The surface in question on this DUF2442 domain-containing protein poses a mixed chemical problem: exposed aromatic and aliphatic side chains lie right beside acidic ones. A binder has to cover the greasy parts while leaving the carboxylates either solvated or paired.

The target sequence is: MNITERELVEAERNMARLRGDARAVSAHYDRRADRVLVRLSTGLELAFPPSMAEGLADASPADLNQIEVSPAGLGLHWPRLDADLYLPALLQGVFGSPSWMAA

The starting binder is a 119-residue nanobody: QGQLVESGGGLVQPGGSLRLSCADAGSIRRFSLMAWYRQAPGKERELVARIFNRSFINYADFVKGRFTISRDNAKSTLYLQMNSLKPEDTAMYYCARLDLWDEDGRYYWGQGTRVTVSA

Predicted structure:
């Protein structure tokens, strides 16, 4: 079976679309590893330390434990911290406002 | 009823600047994703810039530092500062809002404001 250049380009486009359409399925805080873990609809997992993210950096583990995922899986909310993160931004390495990211 | 109303469009020469505004008649929604989209004649609507809260900003590649999105939650207003405008920026510009916690998950759109960049 021969694979054409068109079939290879289509496969690459589909993978790029999947990464761009990733949604959070679940999220939790792993206290032992000191990491927020976000399971993605793609089957991949995003992990980051709370200190990286604006609104989470100085939080207690108890407050970090409660995480809500928005219905479409694009938003993460910490009700005890009143903090919000936007998943597509996290996937691009953006964890806060421009001033937060510059510090 | 929360409606989005864009303003600030107009005719401008290449290299010029415009500042678009989008008034959200509804109250401030902390979990709202707001965005600017544009649509040139005969083309599909495309993302220009997106902001979540005041912290998470994305720009389309074609913006390349020329536009700045911002929001003023106290005034329920979204802005797009457009500098170094080019003829290819000619389009209808739309404000959009998505409430990430709304079960409908739908974008709410304004009626648009026209931007024309021509010599």
């Amino acid at each position: 079976m021969n694979i054409t250049e068109r079939e290879l380009v289509e496969a690459e486009r589909n993978m790029a679309r999947l990464r761009g359409d990733a949604r959070a399925v679940s999220a939790h805080y792993d206290r032992r590893a000191d990491r927020v873990l976000v399971r993605l609809s793609t089957g991949l997992e995003l992990a980051f330390p709370p200190s990286m993210a604006e609104g989470l950096a100085d939080a207690s583990p108890a407050d970090l434990n409660q995480i809500e995922v928005s219905p479409a899986g694009l938003g993460l909310h910490w009700p005890r911290l009143d903090a919000d993160l936007y998943l597509p931004a996290l996937l691009q390495g953006v964890f806060g406002s421009p001033s937060w990211m510059a510090a | 009823q929360g409606q989005l109303v864009e303003s600030g469009g107009g005719l401008v020469q290449p290299g010029g600047s415009l500042r678009l505004s989008c008034a959200d008649a509804g109250s401030i929604r902390r979990f709202s994703l707001m965005a600017w989209y544009r649509q040139a004649p005969g083309k599909e609507r495309e993302l220009v810039a997106r902001i979540f809260n005041r912290s998470f900003i994305n720009y389309a590649d074609f913006v390349k530092g020329r536009f700045t999105i911002s929001r003023d939650n106290a005034k329920s207003t979204l802005y797009l500062q457009m500098n170094s405008l080019k003829p290819e920026d000619t389009a209808m510009y739309y404000c959009a809002r998505l409430d990430l916690w709304d079960e409908d998950g739908r974008y709410y759109w304004g009626q648009g404001t026209r931007v024309t960049v021509s010599a």

Nothing here has been assayed, so all structures and effects on binding are model predictions. Numbering is sequential along each chain, with no antibody scheme. Mutated residues always belong to the binder, and the partners they touch belong to the target. The baseline is the best design so far.

Trial 1 makes Arg30His, Phe31Gly and Leu33Trp in CDR1, plus Gly105Leu in CDR3. Arg30 forms a salt bridge with target Asp82, Phe31 rests on His77, Leu33 meets Tyr86, and Gly105 has no stable partner. Predicted binding is stronger, and all four mutations enter the baseline. His30 takes over the His77 contact, Gly31 grazes Asp84, Trp33 stays on Tyr86, and Leu105 reaches Ala72. The added nonpolar surface may outweigh the lost salt bridge, though no mutation is isolated.

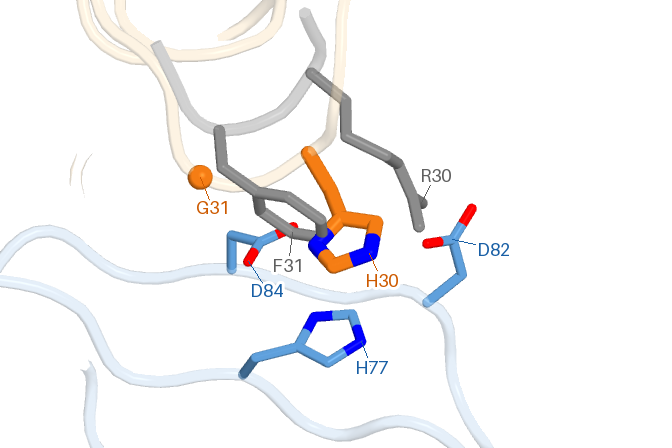
Arg30His and Phe31Gly are shown with old side chains gray, new ones orange, and target His77, Asp82 and Asp84 blue. Each close-up shows one of several predicted models, with close polar atoms joined by dashes; a bond that most other predictions lack is treated as absent in the text.

Trial 2 combines Phe52Pro and Ser55Asn in CDR2 with Glu103Asp in CDR3. Phe52 covers target strand residues Asp84, Leu85 and Tyr86, Ser55 shares a backbone hydrogen bond with Ser97, and Glu103 touches Pro71. The variant is far inferior by the score. It cannot be placed reliably, so its contacts are unknown, but proline removes an aromatic face and could distort CDR2.

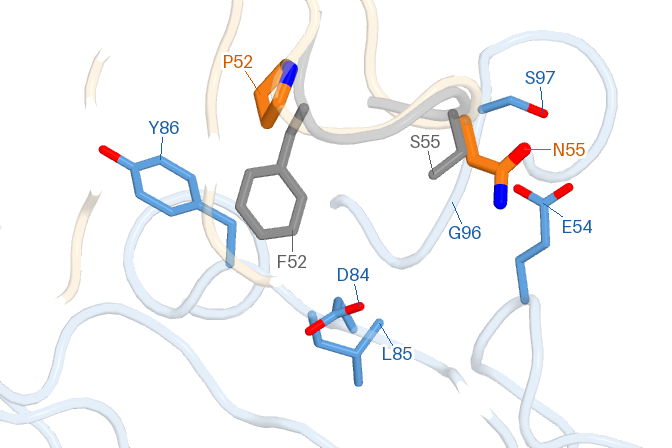
Ser55Asn and Phe52Pro are overlaid on the baseline pose near target Tyr86 and Ser97.

Trial 3 tries His30Arg, Phe52Tyr, Ser55His and Leu100Tyr. His30 contacts target His77, Phe52 the Tyr86 strand and Ser55 Ser97, while Leu100 in CDR3 lies against Leu74 and Tyr86. Predicted binding is much weaker, with no dependable pose. Every replacement is larger, so crowding is plausible.

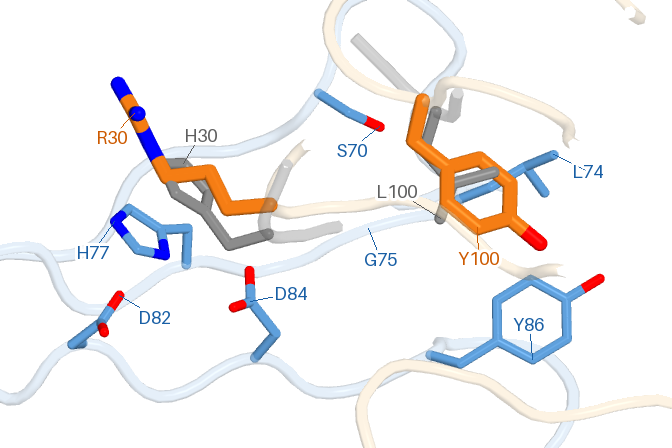
Leu100Tyr and His30Arg are superimposed on the baseline pose beside target Leu74, His77 and Tyr86.

Trial 4 introduces His30Arg, Phe56Leu and Trp101Leu. His30 sits on target His77, and Phe56 in CDR2 contacts Leu85, Tyr86, Ala89, Phe95 and Gly96. Trp101 in CDR3 spans Ser70, Pro71 and Gly75 through His77. This is expected to be a weaker binder. All three new residues make only glancing contacts, and the pose shifts, bringing binder Arg45 into a salt bridge with target Glu7 and binder Leu98 onto Met15. Leucine is probably too small to replace either broad ring.

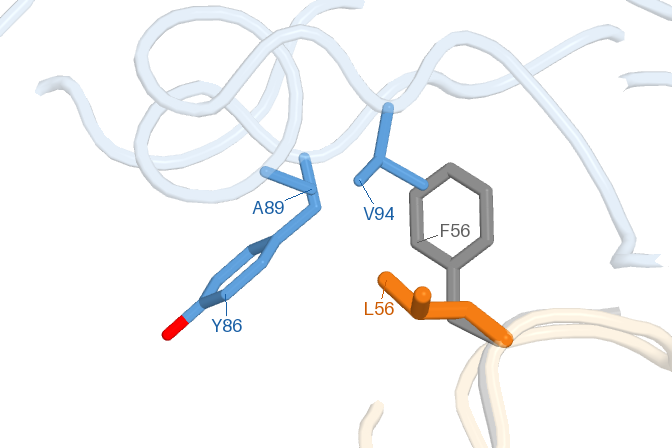
Phe56Leu is shown near target Tyr86, Ala89 and Val94, with the old binder laid onto the new pose.

Trial 5 makes Gly31His, Phe52Arg, Leu100Tyr and Trp101Lys. Gly31 skims target Asp84, Phe52 and Leu100 share Tyr86, and Trp101 covers the patch around Pro71 and His77. The set is computed to be highly unfavorable, and no clear pose emerges. Putting charges where rings had packed may carry a heavy desolvation cost.

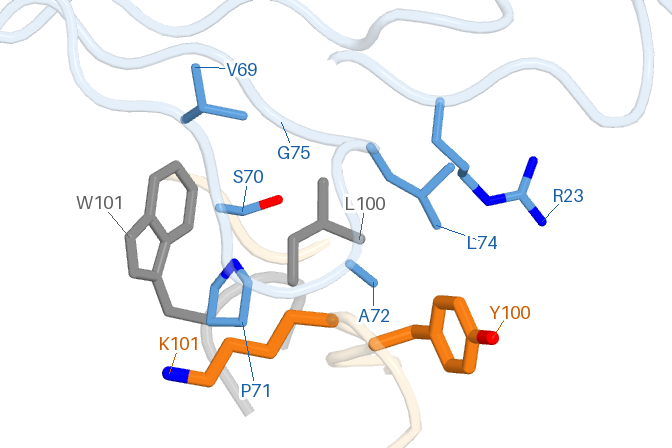
Trp101Lys and Leu100Tyr are overlaid on the baseline pose near target Ser70, Pro71 and Leu74.

Trial 6 brings His30Thr, Phe52Trp, Asn53Tyr and Trp101Ile. His30 and Trp101 both touch target His77, Phe52 lies along the Tyr86 strand, and Asn53 in CDR2 hydrogen bonds to Asp84. The calculation strongly disfavors the variant and leaves its placement uncertain. Losing the asparagine's hydrogen bond and the flat indole at 101 could both contribute.

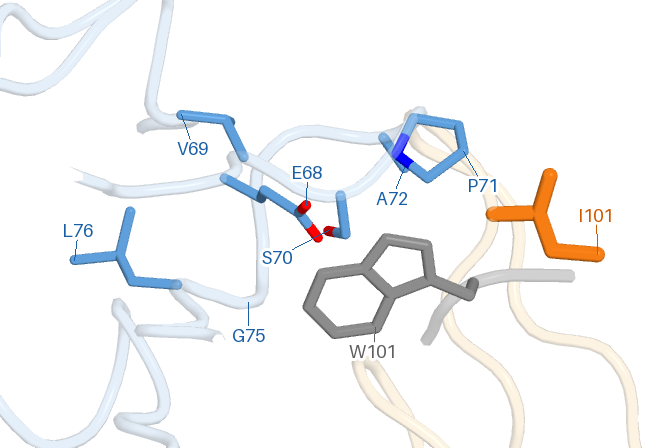
Trp101Ile is superimposed on the baseline pose beside target Ser70, Pro71 and Gly75.

Trial 7 makes Arg54Lys and Asn58Asp in CDR2 and Tyr107Glu in CDR3, none at a position with a persistent target contact. The result is superior by the score and becomes the baseline. The new residues also lack steady partners, and binder Phe56 loses its Tyr86 contact, so the contacts do not explain the gain.

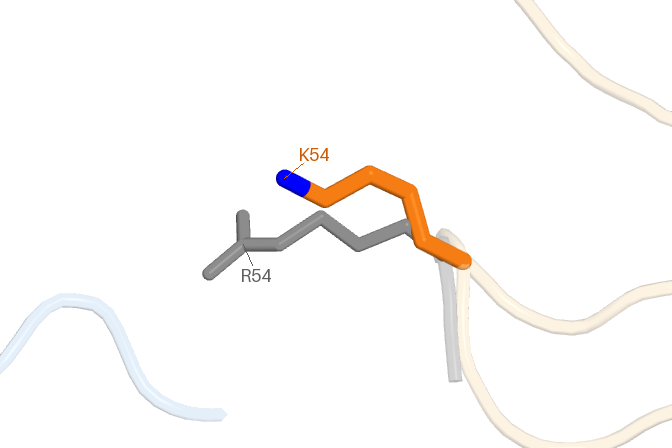
Arg54Lys is shown with no target residue close enough to draw.

Trial 8 combines Phe52Leu with Leu98Arg and Asp104Asn in CDR3. Only Phe52 has regular partners, target Asp84, Leu85 and Tyr86. The calculation favors this set, and all three mutations carry forward. Leu52 touches just Tyr86, while Arg98 and Asn104 remain unengaged. Nearby, binder Asn53 gains a hydrogen bond to the Asp84 backbone, Ser55 gains one to target Glu54, and Phe56 recovers Tyr86. A smaller residue at 52 may let CDR2 settle, although the other mutations could contribute.

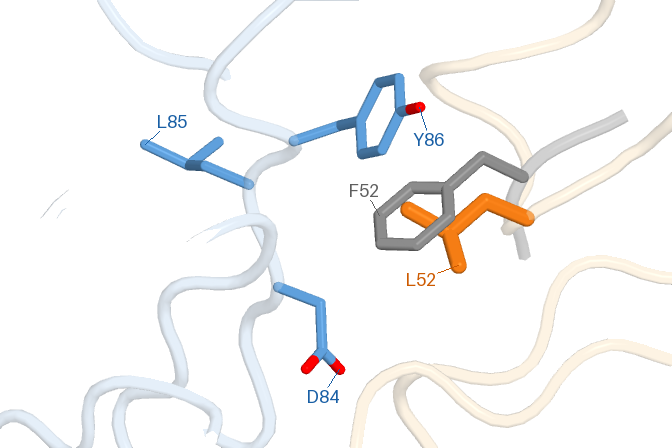
Phe52Leu is shown against target Asp84, Leu85 and Tyr86.

Trial 9 tries His30Leu, Trp33Gln, Asn53Gly and Leu100His. His30 now hydrogen bonds to target His77 and Asp84, Asn53 bonds to the Asp84 backbone, and Trp33 and Leu100 press against Tyr86. Predicted binding is far weaker, without a trustworthy pose. The likely trouble is that hydrogen bonding groups disappear while the packing positions turn more polar.

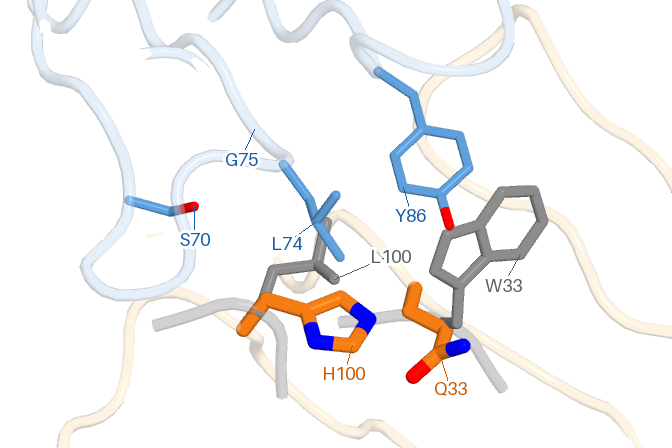
Leu100His and Trp33Gln appear with target Leu74 and Tyr86.

Trial 10 makes Ser55Gly, Phe56Asp, Leu100Asn and Glu103Tyr. Ser55 engages target Glu54, Gly96 and Ser97, and Phe56 covers Leu85, Tyr86 and Ala89. Leu100 bridges Leu74 and Tyr86, and Glu103 meets Pro71. A much weaker binder is expected. Its placement is unresolved, but aspartate and asparagine seem poor matches for these largely nonpolar partners.

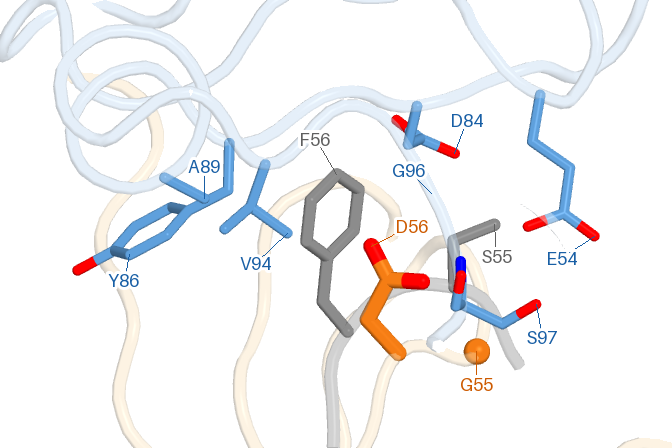
Phe56Asp and Ser55Gly are overlaid on the baseline pose near target Glu54, Tyr86, Ala89 and Ser97.

Trial 11 introduces Leu52Tyr, Ser55Tyr and Trp101His. Leu52 touches target Tyr86, Ser55 bonds to Glu54 and Ser97, and Trp101 now spans Glu68 through Pro71 plus His77. By the score, this is greatly inferior, and no convincing pose is found. Two tyrosines may crowd CDR2, while histidine offers less surface than tryptophan.

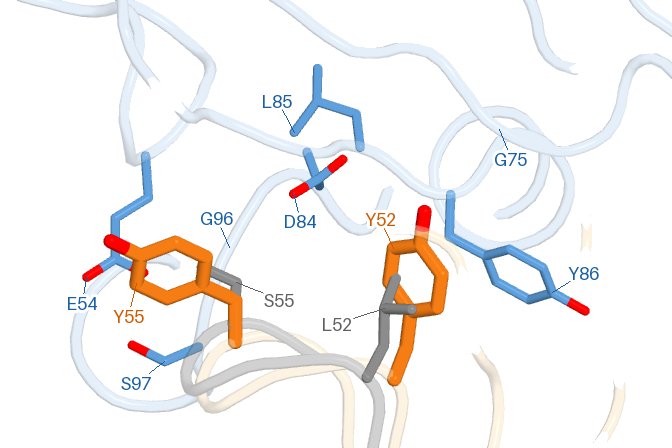
Ser55Tyr and Leu52Tyr are shown near target Glu54, Tyr86 and Ser97.

Trial 12 combines Arg50Ser, Leu100Phe and Leu105Arg. Arg50 in CDR2 brushes target Tyr86, Leu100 contacts Leu74 and Tyr86, and Leu105 rests on Ala72 and Leu74. The change is computed to be unfavorable. In a shifted pose, Ser50 has no partner, Phe100 adds Gly75, and Arg105 keeps Leu74 but approaches target Arg23. Binder Gly31 and Leu52 gain contacts, yet His30 and Asn53 lose their hydrogen bonds to Asp84, and Ser55 its bond to Glu54. Those losses and repulsion between the arginines probably outweigh the added packing.

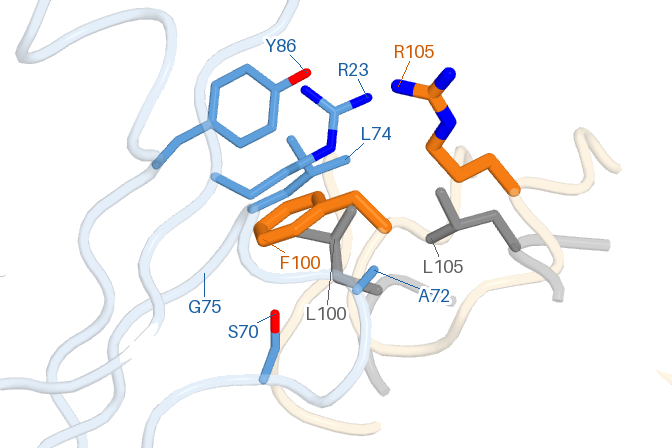
Leu100Phe and Leu105Arg appear with target Arg23, Ala72, Leu74 and Tyr86.

Trial 13 makes Gly31Met, Trp33Tyr, Ser55Arg and Leu105Tyr. Gly31 lightly touches target Asp84, Trp33 meets Tyr86, Ser55 bonds to Glu54 and Ser97, and Leu105 covers Ala72 and Leu74. The variant is heavily disfavored by the calculation and has no reliable pose. Arginine might seem suited to Glu54, but the extra bulk at 55 or 31 may not fit.

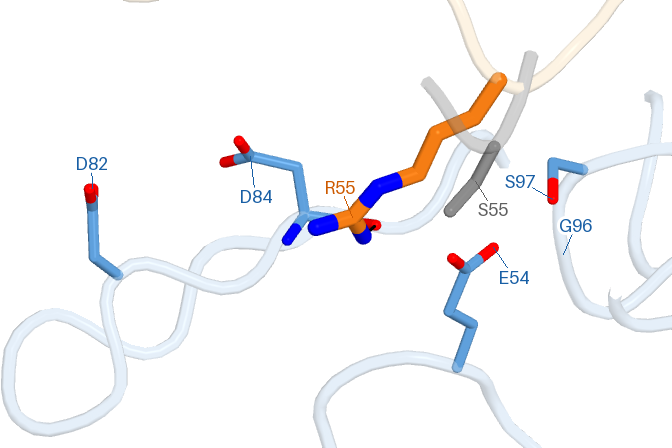
Ser55Arg is shown near target Glu54, Gly96 and Ser97.

Trial 14 tries Gly31Tyr, Leu52Thr and Ser55Asn. The old residues respectively graze target Asp84, lean on Tyr86, and hydrogen bond to Glu54 and Ser97. Predicted binding is much weaker. With the pose uncertain, crowding at 31, reduced packing at 52 and altered bonding geometry at 55 all remain possible causes.

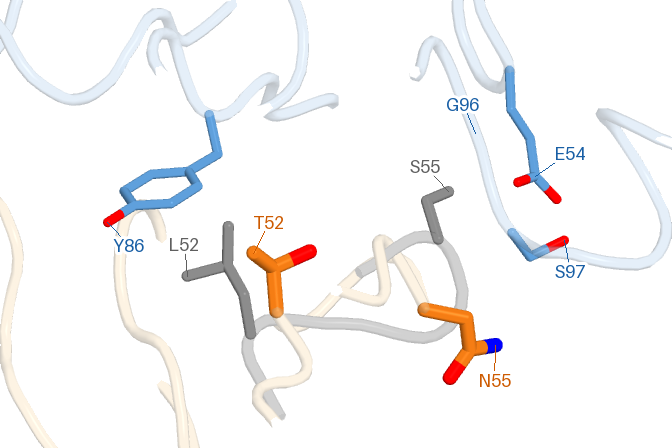
Ser55Asn and Leu52Thr appear beside target Glu54, Tyr86 and Ser97.

Trial 15 brings His30Arg, Ser55Gly and Phe56Asn. His30 bonds to target His77 and Asp84, Ser55 to Glu54 and Ser97, and Phe56 covers Leu85, Tyr86 and Ala89. The outcome is computed to be very unfavorable. The pose moves, and Arg30 forms a salt bridge with Asp82, but Gly55 makes only faint contacts, Asn56 retains just Tyr86, and binder Asn53 loses its bond to Asp84. The salt bridge apparently cannot make up for a loosened CDR2.

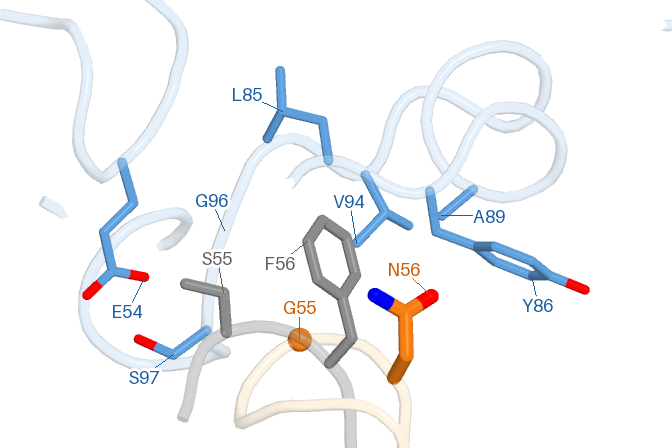
Phe56Asn and Ser55Gly are shown with target Glu54, Leu85, Tyr86, Ala89 and Ser97.

Trial 16 makes Leu52His, Trp101Arg and Leu105Val. Leu52 contacts target Tyr86, Trp101 the Pro71 and His77 patch, and Leu105 Ala72 and Leu74. This is expected to be a far weaker binder, and it cannot be positioned with confidence. All three mutations plausibly reduce nonpolar packing.

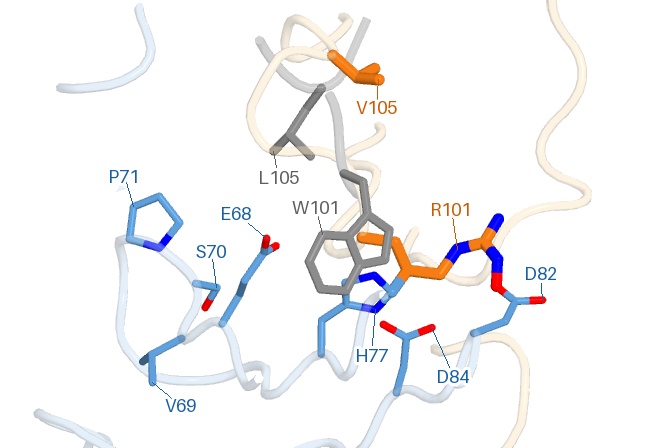
Trp101Arg and Leu105Val appear near target Glu68, Pro71 and His77.

The best design overall comes from trial 8 and carries the mutations of trials 1, 7 and 8. Its predicted binding is far stronger than the starting design's, although confidence in the modelled interface is only moderate. In that model, binder Lys54 also forms a salt bridge with target Glu54, a contact absent when the mutation first appears.

Its sequence is: QGQLVESGGGLVQPGGSLRLSCADAGSIRHGSWMAWYRQAPGKERELVARILNKSFIDYADFVKGRFTISRDNAKSTLYLQMNSLKPEDTAMYYCARRDLWDENLREYWGQGTRVTVSA

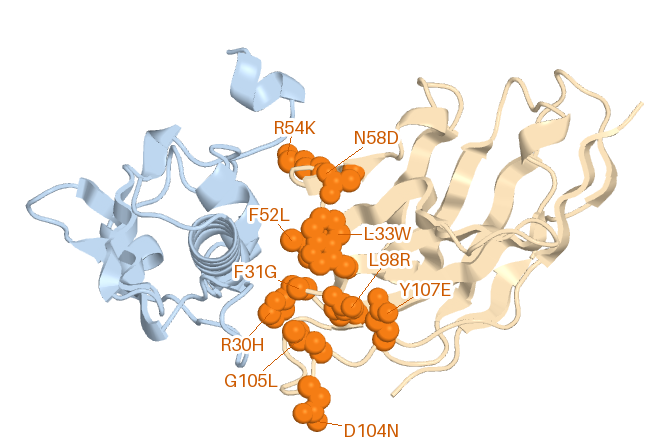
The whole complex shows the target pale blue, the binder pale orange, and side chains that differ from the start as orange spheres.

For this target, the predictions favor nonpolar cover around Tyr86, supplied by binder Trp33, Leu52, Phe56 and Leu100. They also favor a broad ring, Trp101, across target Pro71 and His77, and an aliphatic Leu105 over Ala72 and Leu74. At the acidic positions they favor compact hydrogen bonding residues: binder His30 and Asn53 for target Asp84, and Ser55 for target Glu54 and the Ser97 backbone, with binder position 31 kept small.

Because every trial changes several residues, each of these preferences is an inference. Still, every set that replaces binder Ser55, Phe56, Leu100 or Trp101 is disfavored. The predictions argue for keeping those four, and for avoiding polar or oversized side chains at 52, charges on the nonpolar patches, and positive charge near target Arg23.